# Designing a nanobody against a putative Nocardia toxin

A methionine lies near the end of our target, a putative toxin from Nocardia farcinica (possibly just one domain of it). It belongs to a site where greasy strand residues are bordered by charged ones. The structures here are computed, and every change in binding reflects how a structure prediction model rates the interface, with nothing measured.

Target: MQAKESFVGDSGKRRIPDDIDHGQSRLIEVKNVREQRLTEQIADDLSYCEDRGYEFVLITDDNTIIHHSLQALIDQGRIKHVKMDLQS

Starting nanobody: EVQLVESGGGTVQPGGSLRLSCEVSGTIFFIYREGWDRQAPGKQRELVATIFSSGKIIYADSVKGRFAISRDKDKNTVYLEMNNLKPEDTAVYYCDVYEIDIDLGSLKRSWGQGTQVTVSS

Here is the predicted structure of the unmutated complex.
């Protein structure tokens, strides 16, 4: 596992996503949480991706509850939401 | 194909120490977690230690304070430092890695052939 890359988001905060895959033009965040909201972190990650034409891939557990504002971005195709069993 | 090669097993007396190594190669997906399981004869395979991509570490209660998992980023190698070994630590130790295949939306687990650790007087 290699060192993670960081960037300074539009919020001014330094963000360290789980992976930035420049070869596939993807930013990857893995969230194994009960509920995921549209946080400042997620918004910064999205802006980073849209500025570069990158795909924002958000990976959650099958049971993670997605807040409606985040779901709207997913429904618009701006965030690729991948669910899987992260508990195994 | 993912290859995991474990080494460092052996026979030690109670209270002894061993360091297991797992060299990981051939990964093509995002590594979500990597770690060590063990299986003693006649028992079910159990988690020993795992390290997540986030840096979070989980240990089995039976090894907390005695075992330490670490990773050498340059060598793609995962280590398990085992100290104050007890007869109940006797088992085959397996290195494993979990990869996320983003395009298929699946979690893929790979593991090695295992290395024997025997703690006996």
């Amino acid at each position: 596992m290699q060192a993670k890359e960081s960037f300074v988001g539009d919020s001014g905060k330094r963000r360290i996503p789980d992976d930035i895959d420049h070869g596939q033009s993807r930013l990857i965040e893995v969230k194994n949480v009960r509920e995921q909201r549209l946080t400042e972190q997620i918004a910064d990650d999205l802006s980073y991706c849209e500025d570069r034409g990158y795909e924002f891939v958000l990976i959650t557990d099958d049971n993670t509850i997605i807040h409606h504002s985040l779901q709207a971005l997913i429904d618009q195709g701006r965030i690729k939401h991948v669910k899987m069993d992260l508990q195994s | 194909e993912v290859q995991l090669v474990e080494s460092g097993g052996g026979t030690v007396q109670p209270g002894g120490s061993l360091r297991l190594s797992c060299e990981v190669s051939g990964t093509i997906f995002f590594i979500y977690r990597e770690g060590w399981d063990r299986q003693a004869p006649g028992k079910q395979r159990e988690l020993v230690a795992t390290i997540f991509s986030s840096g979070k570490i989980i240990y089995a209660d039976s090894v907390k304070g005695r075992f330490a998992i670490s990773r050498d980023k340059d060598k793609n190698t995962v280590y398990l430092e085992m100290n104050n070994l007890k007869p109940e630590d006797t088992a085959v130790y397996y290195c494993d890695v979990y990869e996320i295949d983003i395009d298929l939306g699946s979690l893929k687990r790979s593991w090695g052939q295992g290395t024997q650790v025997t703690v006996s007087s």

Numbering is sequential along each chain, with no antibody scheme. In the starting model, the nanobody's CDR1 loop lays Phe30 against target Asp18, Asp19 and Val30, Ile31 against Met1, and Tyr32 against Val30 and Leu86. In CDR2, Ser53's backbone hydrogen-bonds to target Lys4. In CDR3, Ile100 meets target Val30, Ile59 and Met84, Ile102 meets Ile28, and Asp103 forms a salt bridge with Arg26. Each design makes one nanobody mutation in the running best.

1. Problem: What does Ser106→Thr do in CDR3? Solution: The predicted effect is positive, and this becomes the running best. Either side chain only grazes target Met84, so the contacts don't explain the gain. Threonine's branch may steady the loop.

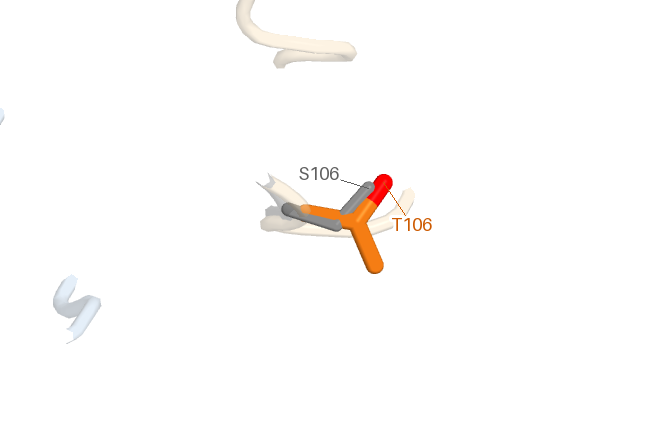
Ser106→Thr has no target residue near enough to draw; close-ups show the old side chain in gray, the new in orange and target residues in blue. The close-ups each come from a single predicted structure, whose polar contacts are dashed; the discussion ignores those that don't recur across predictions.

2. Problem: How does the neighboring Gly105→Val fare? Solution: By the model, this design is far less likely to bind. Glycine skims target Val82, Lys83 and Met84, but with valine the model cannot place the nanobody reliably. The loop may need glycine's small size or flexibility.

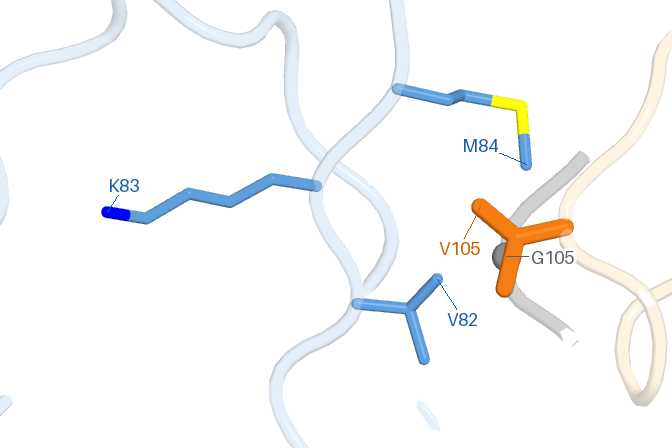
Gly105→Val beside target Val82, Lys83 and Met84.

3. Problem: What follows from Ile100→Val in CDR3? Solution: The predicted effect is negative. Valine still meets target Ile59 and Met84, and binder Leu107 now rests on Met84. However, binder Ser53 and Ser54 lose their hydrogen bonds to Asp18, and Asp103 loses Arg26. Removing one carbon may shift how the whole nanobody sits.

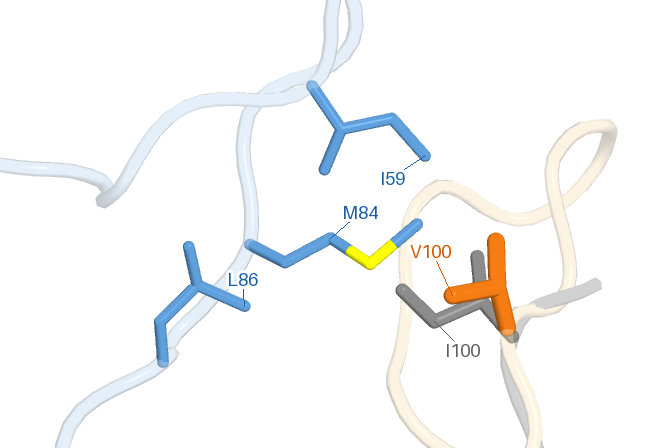
Ile100→Val with target Ile59, Met84 and Leu86.

4. Problem: What happens with Leu104→Ala, also in CDR3? Solution: The model makes binding more likely, and the mutation joins Thr106 in the running best. Neither residue keeps steady contact with the target, so any benefit is presumably indirect, perhaps through loop shape.

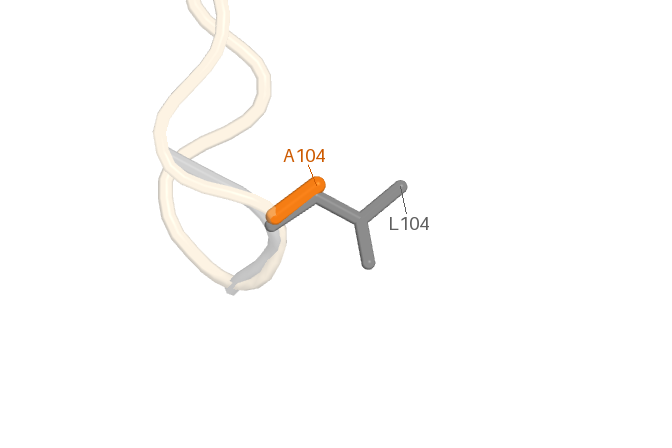
Leu104→Ala, with no target residue close enough to show.

5. Problem: What does Gly105→Val do with Ala104 next door? Solution: Its predicted effect is negative, so glycine stays. This time valine settles against target Val82 and Met84, but binder Ser54 loses its backbone hydrogen bond to Lys4. In both backgrounds, glycine seems to suit the loop better than a branched side chain.

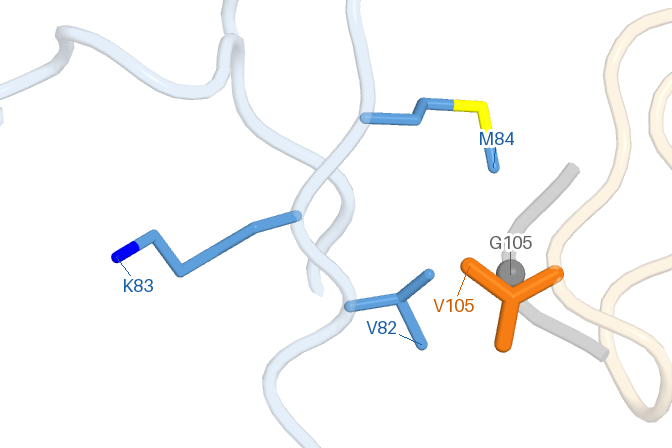
Gly105→Val in the Ala104 background, near target Val82, Lys83 and Met84.

6. Problem: How does Leu107→Lys play out in CDR3? Solution: This design is more likely to bind, by the model, and becomes the running best. Leucine only brushed target Met84, Asp85 and Ser88. Lysine hydrogen-bonds to the backbone of Asp85 and Ser88 and to Ser88's side chain, while binder Phe30 gains contact with Ile59. A long side chain tipped with an amine plausibly suits the oxygens along this tail.

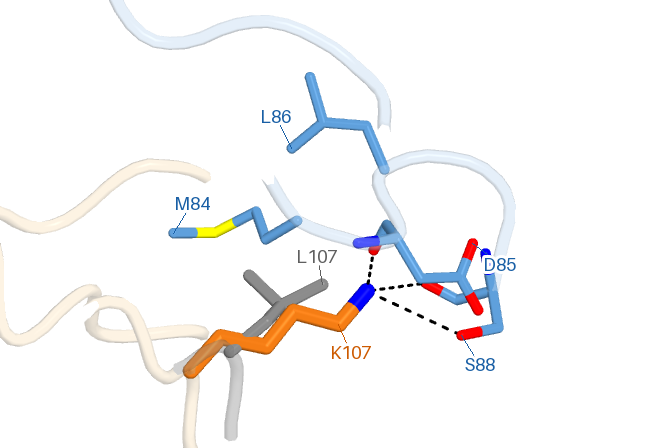
Leu107→Lys alongside target Met84, Asp85, Leu86 and Ser88.

7. Problem: What comes of Gly55→Asp in CDR2? Solution: The predicted effect is about neutral, and the running best stands. Glycine hardly reaches target Lys4, whereas aspartate forms a salt bridge with it. Binder Ser54 meanwhile loses its backbone hydrogen bond to that lysine, so one interaction may simply replace another.

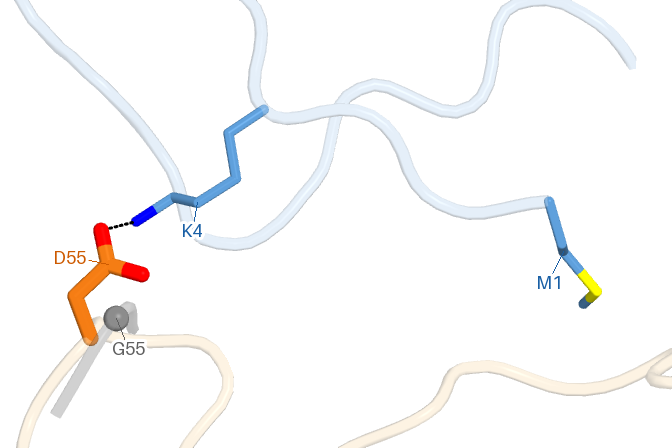
Gly55→Asp near target Met1 and Lys4.

8. Problem: What about Ile102→Phe in CDR3? Solution: The predicted effect is strongly negative. Isoleucine nestles against target Ile28, Val57 and Lys80, while the phenylalanine design yields no dependable arrangement. The ring is hydrophobic too, but may be the wrong shape for this patch.

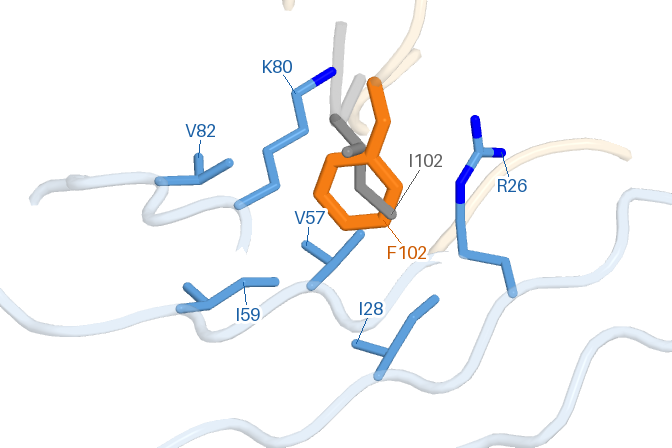
Ile102→Phe among target Arg26, Ile28, Val57, Ile59, Lys80 and Val82.

9. Problem: How does CDR2 respond to Ser53→Tyr? Solution: Binding becomes far less likely in the model. Serine hydrogen-bonds to target Asp18 and, through its backbone, to Lys4. Tyrosine leans on Asp18 and Val30 but makes neither bond. Binder Phe30 also loses Ile59, Tyr32 loses Val30 and Ser54 loses Lys4, suggesting that the ring displaces its neighbors.

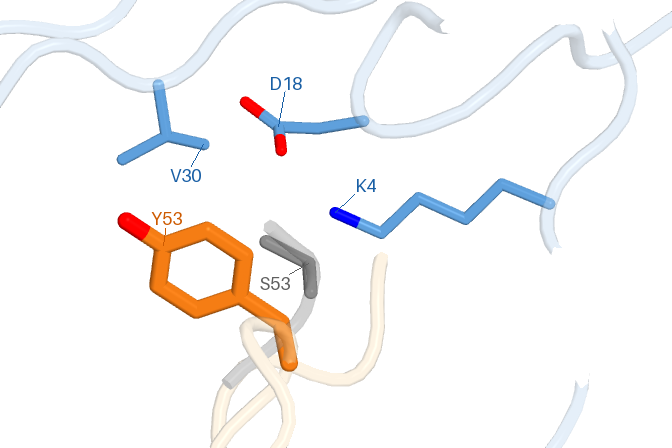
Ser53→Tyr with target Lys4, Asp18 and Val30.

10. Problem: What does Tyr32→Phe do in CDR1? Solution: The model finds this design less likely to bind. Both rings lie against target Val30 and Leu86, so the contacts leave the loss unexplained. Tyrosine's hydroxyl may help in a partly exposed position.

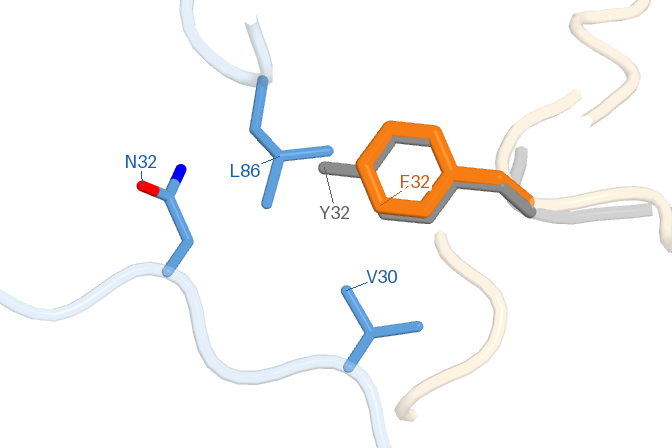
Tyr32→Phe beside target Val30, Asn32 and Leu86.

11. Problem: Where does Ser53→Thr lead? Solution: It has a large negative predicted effect. Threonine keeps serine's hydrogen bonds to target Lys4 and Asp18, and binder Lys107 gains contact with Asp85. Yet Tyr32 loses target Val30 and Ser54 loses Lys4. Even an added methyl may crowd this spot.

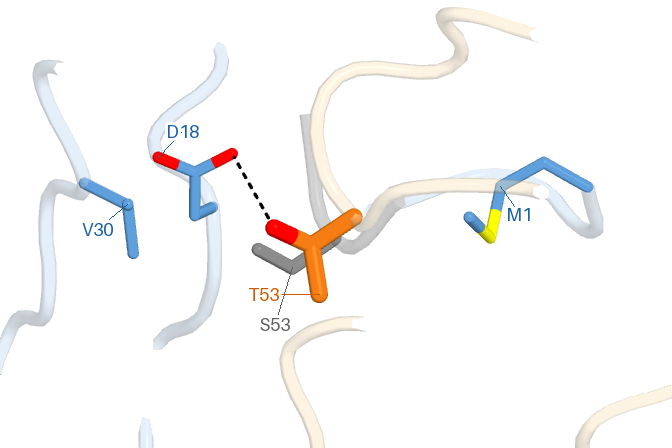
Ser53→Thr near target Met1, Asp18 and Val30.

12. Problem: How does Ile102→Met compare? Solution: This design is much less likely to bind, by the model. Methionine keeps target Ile28 and Val57 but trades Lys80 for Ile59, which binder Phe30 no longer reaches. Binder Asp103 gains a salt bridge with Lys80, without making up the loss. The patch seems to prefer isoleucine's compact shape to a flexible chain.

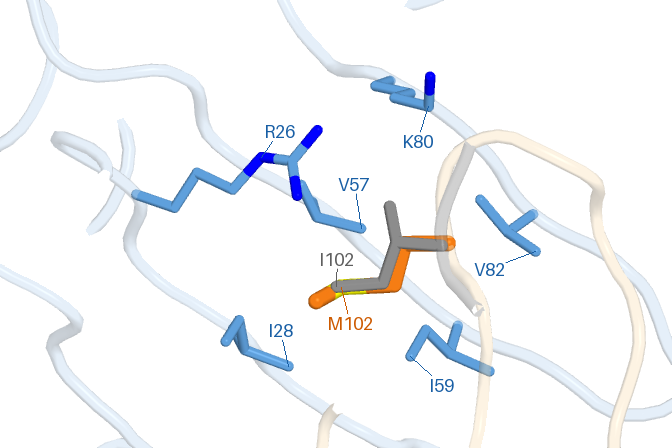
Ile102→Met with target Ile28, Val57, Ile59 and Lys80.

13. Problem: What results from Ser53→Gly? Solution: The predicted effect is sharply negative. The backbone bond to target Lys4 survives, but the side-chain contacts with Asp18 vanish, and binder Phe30, Tyr32 and Ser54 lose the same partners as with tyrosine. Taken together, the variants suggest this position needs a hydroxyl with no extra bulk.

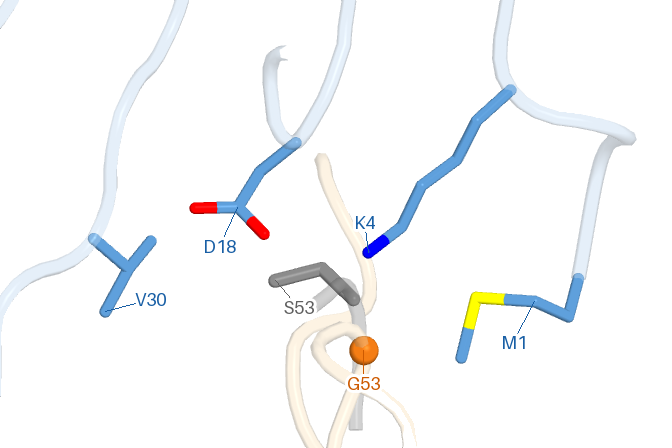
Ser53→Gly amid target Met1, Lys4, Asp18 and Val30.

14. Problem: What does Arg33→Ile bring to CDR1? Solution: The model's verdict is negative. Neither side chain holds a lasting contact with the target, so the interface offers no explanation. Arginine may support the nanobody's own loops.

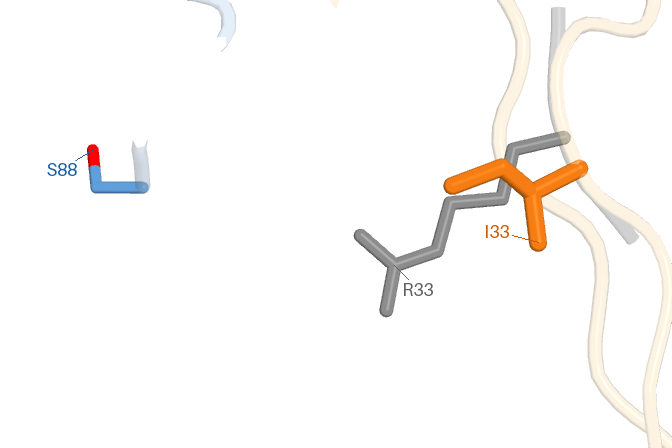
Arg33→Ile with target Ser88.

15. Problem: What is the effect of Ile102→Arg? Solution: By the model, binding is far less likely. Isoleucine's fit against target Ile28, Val57 and Lys80 gives way to a complex too uncertain to interpret. A long, positive side chain probably suits neither the greasy patch nor nearby target Arg26 and Lys80.

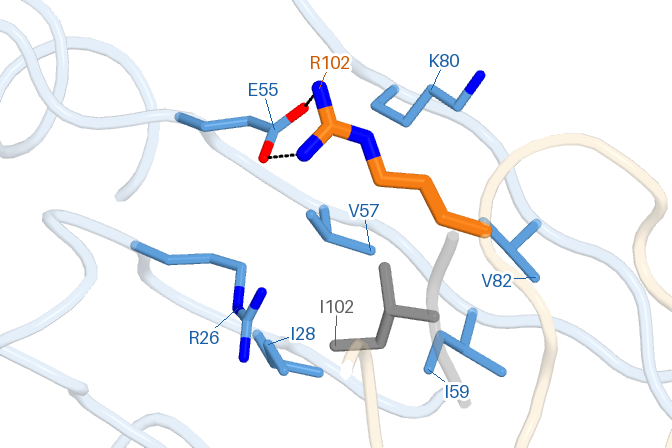
Ile102→Arg among target Arg26, Ile28, Glu55, Val57 and Lys80.

16. Problem: How does Ile100→Leu fare? Solution: The predicted effect is heavily negative. Leucine still touches target Ile59 and Met84, and binder Ile102 gains Ile59, but Phe30 loses Ile28 and Ile59, and Ser54 loses Lys4. As with valine, the disruption appears elsewhere, suggesting that isoleucine's exact shape helps seat the other loops.

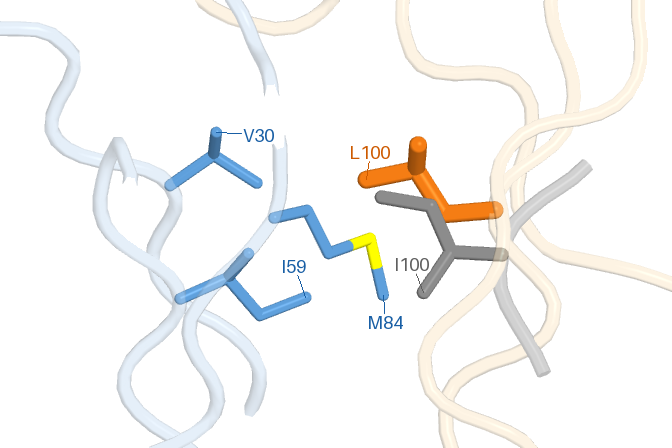
Ile100→Leu against target Val30, Ile59 and Met84.

17. Problem: What happens with Ser54→Thr in CDR2? Solution: The design is less likely to bind, by the model. Serine's backbone hydrogen-bonds to target Lys4 and Asp18, whereas threonine rests on Val30 instead. Binder Lys107 also loses its bond to Ser88's backbone. The extra methyl may pull the loop away from its polar partners.

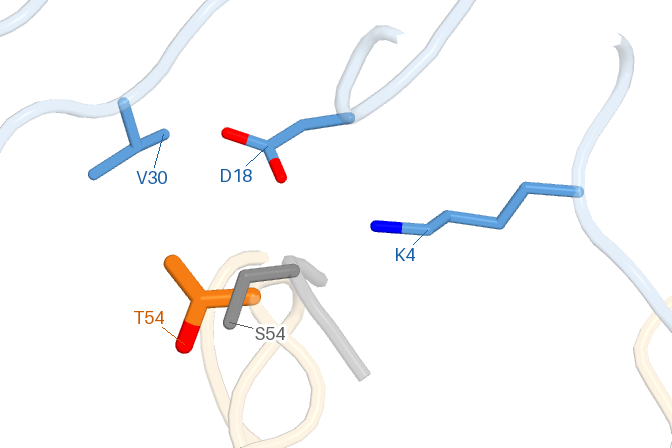
Ser54→Thr beside target Lys4, Asp18 and Val30.

The overall best is design 6, which carries Leu104→Ala, Ser106→Thr and Leu107→Lys. By the model it is far more likely to bind than the start, although its predicted interface is only moderately confident.

Final nanobody: EVQLVESGGGTVQPGGSLRLSCEVSGTIFFIYREGWDRQAPGKQRELVATIFSSGKIIYADSVKGRFAISRDKDKNTVYLEMNNLKPEDTAVYYCDVYEIDIDAGTKKRSWGQGTQVTVSS

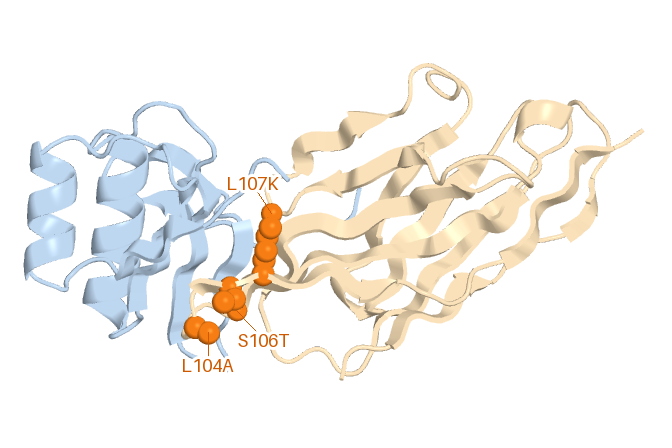
The final complex, with the target in pale blue, the nanobody in pale orange and side chains that differ from the start as orange spheres.

So what does this target want? The predictions favor closely fitted hydrophobic side chains over its strands: binder Ile100 on target Ile59 and Met84, and Ile102 on Ile28, Val57 and Lys80. Aromatic rings complete that surface, with Tyr32 on target Val30 and Leu86, and Phe30, which was never varied, spanning Asp18, Asp19, Ile28, Val30 and Ile59.

Around the edge, the model favors small serines at binder positions 53 and 54 for target Lys4 and Asp18, and lysine at 107 for Asp85 and Ser88. Binder Asp103 pairs with target Arg26, while framework Lys73 pairs with Asp19 and Arg71 and Asp72 meet Gln2, though none of these was tested. Alanine at 104, threonine at 106 and arginine at 33 are preferred for reasons the contacts don't reveal.

The predictions argue against reshaping either isoleucine, replacing either CDR2 serine, putting valine at 105 or removing Tyr32's hydroxyl. They favor keeping the existing fit over adding a contact that costs another.